Mutating a nanobody against an archaeal calcineurin-like phosphoesterase domain

The surface this nanobody covers runs across two helical stretches of the target and onto the neighbouring loops and strands, mixing hydrophobic side chains with charged ones. The target is an archaeal calcineurin-like phosphoesterase domain-containing protein. Every structure and binding outcome here is a prediction from a modelled interface, not a measurement.

Target sequence: MFRYRRKILFEIRKDDWIISDTHFFHNNIIKYCGRPQNHDDLMIYNWNRLVQPSNRIIHGGDLLWSAKDKFLEILPMLRGEKFILVGGNHDKGKRKFIESCGFTFLEEKDLTYNKDGIRILFTHRPIIDNRKIFRGNNVYNVHGHIHEKSMESSKYINICVEHYNYRPIQFSEILKRIRRSKNGSRRC

Starting nanobody: QVQLQESGGGLVQAGGSLRLSCAVSGSSFRIGLGGWYRQAPGKQREFVASILSDGYTAYRDSVKGRFTISRDNAKNTVYLQMNSLKPEDTAVYYCNANVRGLLDGGEASKYWGQGTQVTVSS

This is the structural model for those sequences.
């Protein structure tokens, strides 16, 4: 039987939750990125205290390293109705596993926001081609990958857990941060 | 809309066996990840076993060798065969499943069953 696969376009919503670079059960990440020893428990706790059962959560990539059994153990206990993942480099080889866990696996171009004078480019890694991000005043890059590090422009929004005390962030808060950045830059 | 129907719980003597079933209602759906969790009074819900659509399984260490999770994809059903039952296995057992509609473009939703009581008497 031939299976027809359609391209899925997802529009992010203000009440969606975003988290990225969780690296669940990856002990070496503690040393590499200066994480607390209990980072897995902290992320699970924060996820469940903030995300409501009817919410969607969007993962920005690098979900886990190698501990499938431990992840499968905790996965149904994570709150949220729909789980979406924008694939990072390490996730592509695990696409079938991630989808079997109930994630909708997106490529970067499939997650969109372009509204109210703000266009957001969602990527796992920050965009380094300056013409893409600096061509207009209204283009922003929401990204993961670089963990505790930062790009030097307010047009970049790093969503790695290291920047948000190991919790998901609601998309409406990202929009508020962008709007405050625009108003401050205008000086008027 | 989608419901998970659990069955097979009950009272059994230590050393006995039970088989739990979890069926997804409706013909237009498919189970991705299916699993079983349990909760004893006053305790947190804990993982028992899970099974992926390709047959990969994971078990809580305390049930390995005694419990077997399986699935019948044609029936949209996940099973838990529980052998050599012990009093500490006494709990409400919950089925969990990620369920995809055949026509919805691959989006999955997470569902829990209502729970079935398993009581193992010494």

Numbering is sequential along each chain, not by an antibody scheme. Each variant is built on the baseline, meaning the best design so far.

1. The first mutation is leucine 33 to arginine, in CDR1. The leucine rests against target Leu72, and its backbone hydrogen bonds to that of target Ser100. Set against the baseline, the variant's predicted binding is inferior. It has no reliable pose to inspect, but a long, charged side chain is plausibly a poor match for a hydrophobic neighbour.

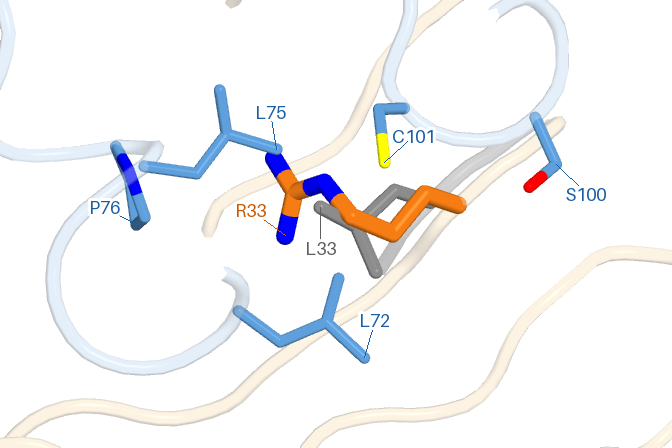
Leucine 33 to arginine near target Leu72, Leu75 and Ser100, with the old side chain gray, the new one orange and target residues blue. In every panel, a dashed line is a polar contact in that particular model; a bond that most other predictions lack is treated as absent in the text.

2. This variant combines leucine 33 to histidine with serine 109 to tyrosine, in CDR3. The leucine touches target Leu72, while the serine hydrogen bonds to target Lys82. Swap these in and the nanobody is predicted to be a much weaker binder, with no dependable placement. Added polarity at 33 or added bulk at 109 could be responsible.

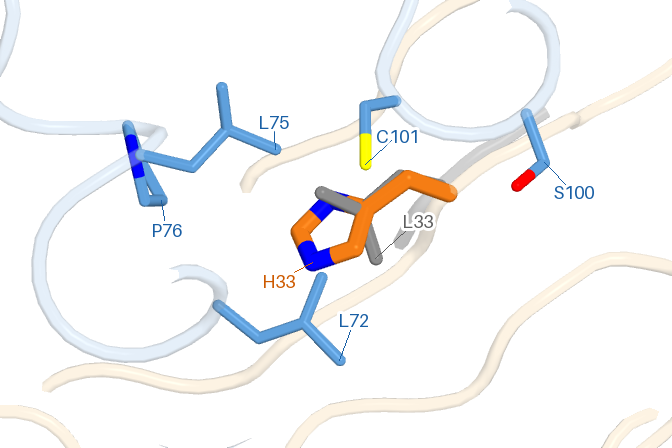
Leucine 33 to histidine, with target Leu72, Leu75, Pro76 and Ser100.

3. Next are alanine 58 to glycine, in CDR2, and arginine 100 to lysine, in CDR3. The alanine only grazes target Asp69 and Leu72; the arginine hydrogen bonds to the backbone of target Glu99 and Phe103. The result is a far weaker predicted hit, and its pose is uncertain. Lysine keeps the charge but may not bridge backbone groups as arginine's broad tip does, though the glycine could also contribute.

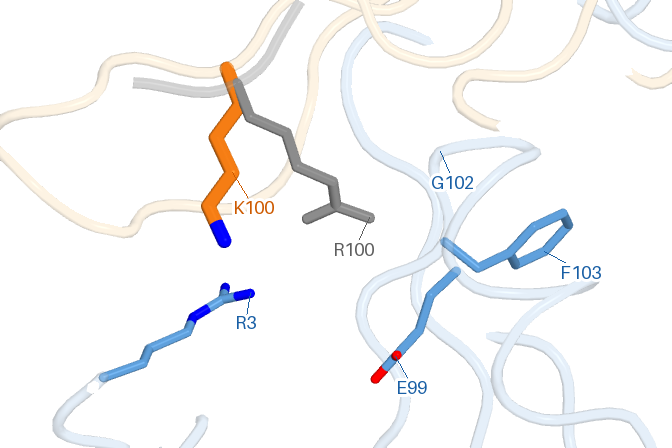
Arginine 100 to lysine, overlaid on the earlier design's pose, beside target Glu99, Gly102 and Phe103.

4. Two CDR3 mutations come together: asparagine 98 to glycine and lysine 110 to arginine. The asparagine hydrogen bonds to the backbone of target Cys101 and lies against Gly102. The lysine bonds to the backbone of target Pro76 and Leu78 and leans on that proline. Modelled binding proves greatly inferior to the baseline's, and no pose can be trusted. Glycine removes an amide and may loosen the loop, but neither change is tested alone.

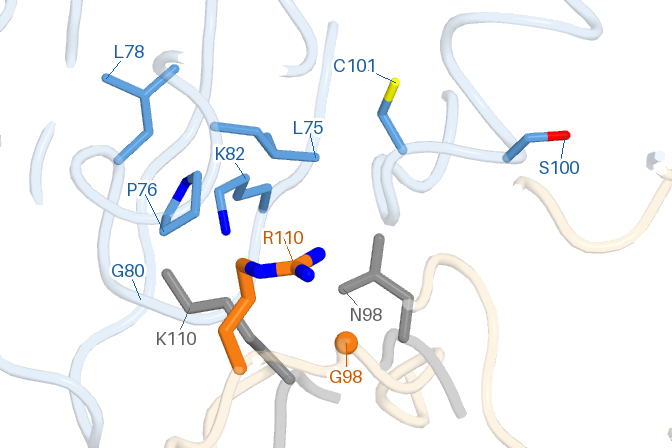
Asparagine 98 to glycine and lysine 110 to arginine, with target Pro76, Leu78, Gly80 and Cys101.

5. Serine 109 to threonine changes the residue that hydrogen bonds to target Lys82. With this swap, the nanobody is expected to bind about as well as the baseline, which stays in place. The threonine nestles against target Glu81 and Lys82 without that bond, so packing may compensate.

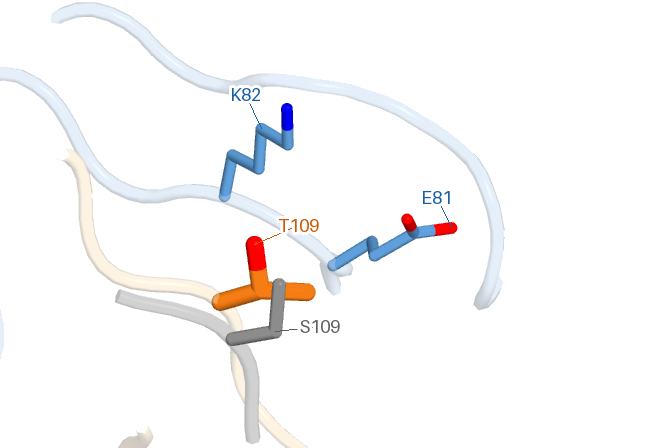
Serine 109 to threonine beside target Glu81 and Lys82.

6. Serine 109 to glycine alters the same partner of target Lys82. This is a much weaker hit by prediction, with no settled pose. Since threonine manages without the hydrogen bond, the likelier problem is having no side chain at all, or a more flexible CDR3.

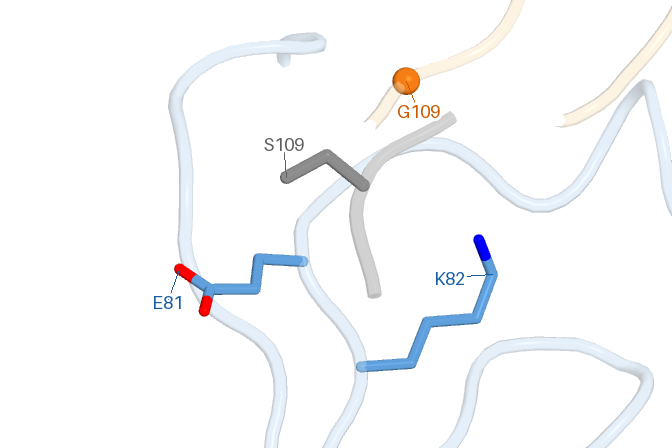
Serine 109 to glycine beside target Glu81 and Lys82.

7. Asparagine 96 to alanine is paired with serine 109 to alanine. The asparagine, at the base of CDR3, sits against target Pro76, and the serine bonds to target Lys82. Compared with the baseline, computed binding is far inferior, and the complex cannot be modelled with confidence. Both side chains shrink and lose their polar groups, so either could matter.

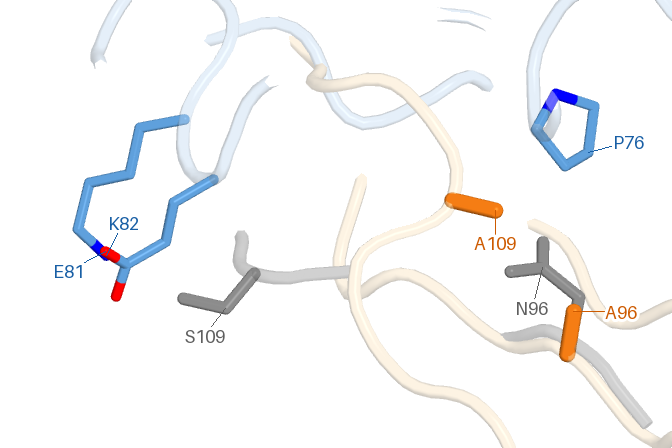
Asparagine 96 and serine 109 to alanine, overlaid on the earlier design's pose, with target Pro76, Glu81 and Lys82.

8. Asparagine 96 to tryptophan again changes the residue against target Pro76. Put it in and the nanobody ends up a stronger predicted binder, making this the new baseline. The tryptophan reaches target Leu75 as well as Pro76. Elsewhere, binder Asn98 gains a hydrogen bond to the backbone of target Ser100, and the backbone of binder Ala108 gains one to target Lys82. An aromatic face probably suits this hydrophobic spot better than a small amide.

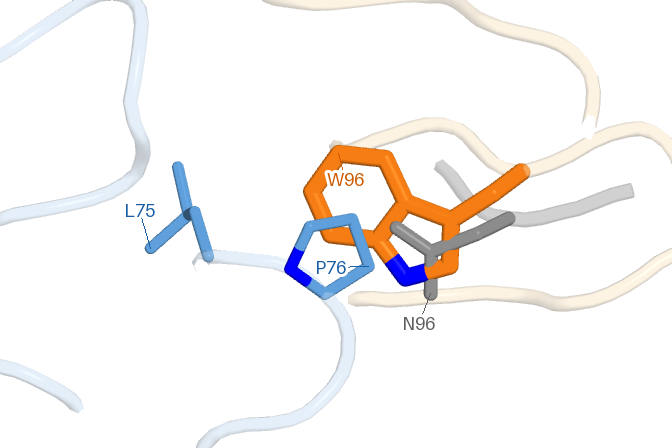
Asparagine 96 to tryptophan with target Leu75 and Pro76.

9. Now comes lysine 110 to glutamate. In the current baseline, the lysine hydrogen bonds to the backbone of target Gly80 and touches Phe83. The variant is a far weaker predicted hit and lacks a credible pose. Backbone carbonyls need hydrogen bond donors, so a negative carboxylate probably both loses the bond and is repelled.

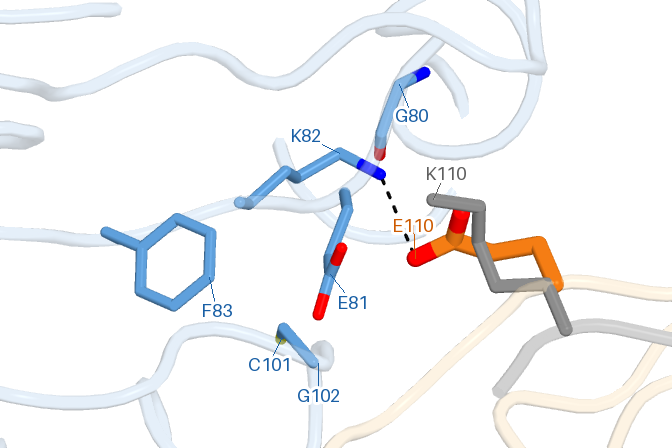
Lysine 110 to glutamate near target Gly80, Glu81, Lys82 and Phe83.

10. Tryptophan 96 to phenylalanine replaces the ring lying on target Leu75 and Pro76. Against the baseline, predicted binding is superior, and the phenylalanine is carried forward. It touches only Pro76, and binder Ala108 and Ser109 both lose their hydrogen bonds to target Lys82. The contacts don't explain the gain; perhaps the smaller ring fits more comfortably.

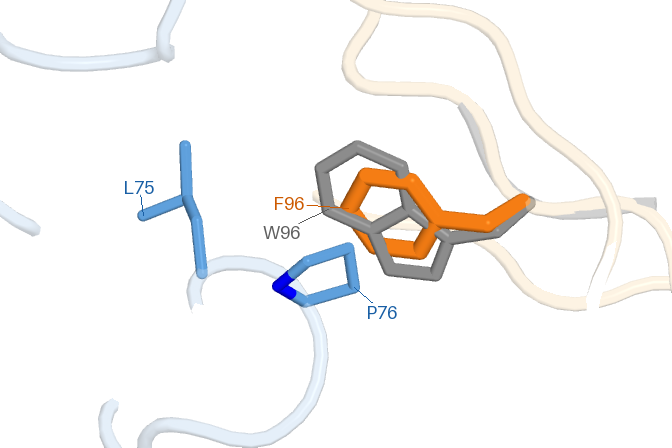
Tryptophan 96 to phenylalanine with target Leu75 and Pro76.

11. Glycine 32 to leucine changes a CDR1 residue that just brushes target Ser100. This swap leaves the nanobody a weaker binder in the model. The new leucine does contact Ser100, but binder Leu33 loses its packing on target Leu72 and Leu75 and its backbone bond to Ser100. The added bulk seems to displace the loop.

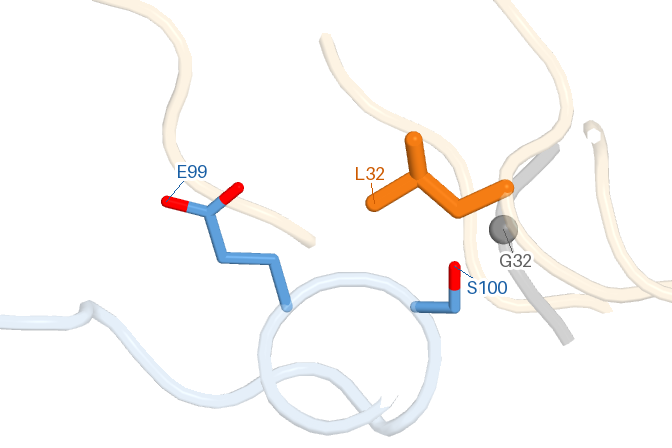
Glycine 32 to leucine near target Glu99 and Ser100.

12. Here leucine 33 to phenylalanine accompanies leucine 102 to methionine. Binder Leu33 currently touches target Leu72, Leu75 and Pro76 and makes the backbone bond to Ser100, while binder Leu102, in CDR3, has no lasting target contact. The pair gives a weaker predicted hit. Phenylalanine keeps those contacts and methionine adds none, but binder Tyr37 loses its hydrogen bond to the backbone of target Glu73. The ring may shift the fit, although an effect of the methionine cannot be excluded.

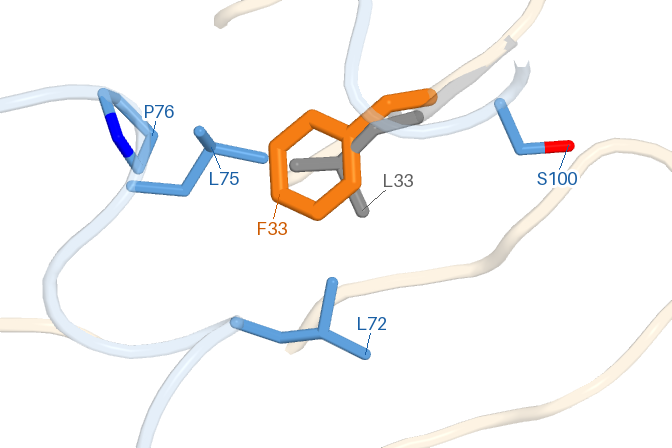
Leucine 33 to phenylalanine among target Leu72, Leu75, Pro76 and Ser100.

13. Arginine 100 to threonine replaces the side chain bonded to the backbone of target Glu99 and Phe103. Its computed binding is inferior to the baseline's. The threonine makes no persistent contact, probably because it is too short. Binder Ser109 regains its bond to target Lys82 and binder Lys110 picks up target Phe83, apparently without making up the loss.

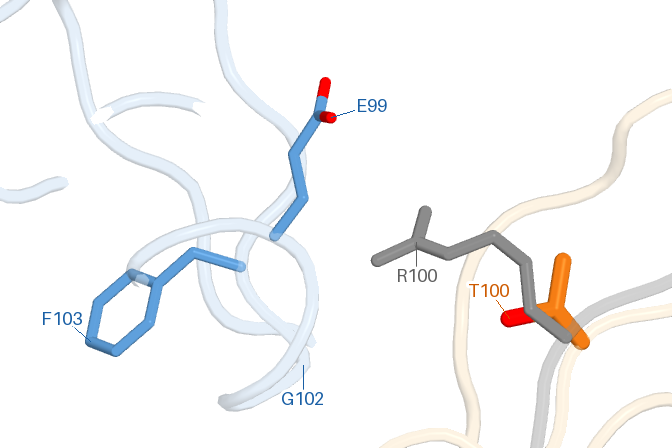
Arginine 100 to threonine near target Glu99, Gly102 and Phe103.

14. This variant joins glutamate 107 to methionine, in CDR3, with lysine 110 to arginine. The glutamate lies against target Lys82 and forms a salt bridge with it; the lysine bonds to the backbone of target Leu78 and Gly80. With both swaps, the nanobody is predicted to bind more strongly and becomes the baseline. Methionine packs against target Phe10, Lys82 and Ile84. Arginine bonds to the backbone of target Leu75, Pro76, Leu78 and Gly80 and touches Phe83. Binder Ser109 recovers its bond to target Lys82, while binder Leu33 loses touch with target Leu72. Hydrophobic packing and extra donors may each help, but the credit cannot be divided. The result also hints that the glycine was the trouble in variant 4, though the backgrounds differ.

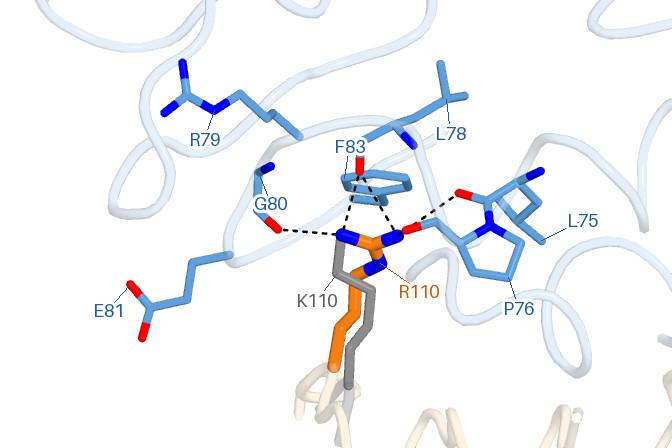
Lysine 110 to arginine with target Leu75, Pro76, Leu78, Gly80 and Phe83.

15. Methionine 107 to leucine is combined with serine 109 to threonine. The methionine covers target Phe10, Lys82 and Ile84, and the serine bonds to Lys82. The modelled result is a weaker hit than the baseline. Threonine keeps the bond, while leucine keeps Phe10 and Lys82 but trades Ile84 for Thr104. Threonine made little difference earlier, so the shorter, branched leucine is the likelier cause, though it is not isolated.

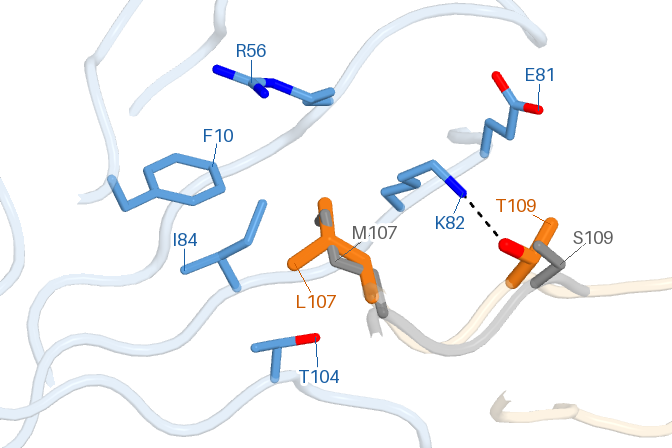
Methionine 107 to leucine and serine 109 to threonine, with target Phe10, Lys82, Ile84 and Thr104.

The best design overall is variant 14, which carries asparagine 96 to phenylalanine, glutamate 107 to methionine and lysine 110 to arginine. It is predicted to bind far better than the starting nanobody, with a confidently modelled interface.

Final nanobody: QVQLQESGGGLVQAGGSLRLSCAVSGSSFRIGLGGWYRQAPGKQREFVASILSDGYTAYRDSVKGRFTISRDNAKNTVYLQMNSLKPEDTAVYYCFANVRGLLDGGMASRYWGQGTQVTVSS

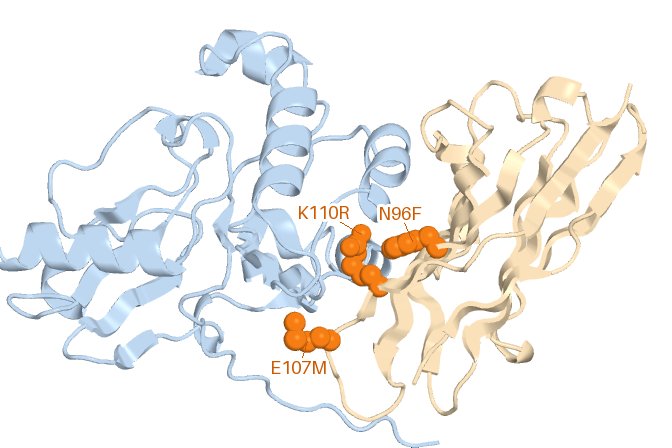
The whole final complex, with the target pale blue, the binder pale orange and side chains that differ from the start as orange spheres.

So what does this target want? The predictions favor covering its hydrophobic patches while offering hydrogen bond donors to its exposed backbone. Binder position 96 does best with an aromatic ring against target Pro76, phenylalanine ahead of tryptophan. Methionine at 107, over target Phe10 and Ile84, is favored together with arginine at 110, which engages the backbone between target Leu75 and Gly80. Binder Arg100 and Asn98 hold the backbone between target Glu99 and Phe103, and position 109 suits serine or threonine.

Binder Tyr37, Arg45, Phe47, Leu52, Tyr56 and Trp112 cover much of the remaining helical surface, though none is varied here. In CDR1, the predictions favor keeping Gly32 and Leu33. They argue against bulk at 32, arginine at 33, a short side chain at 100, glycine at 109 and negative charge at 110.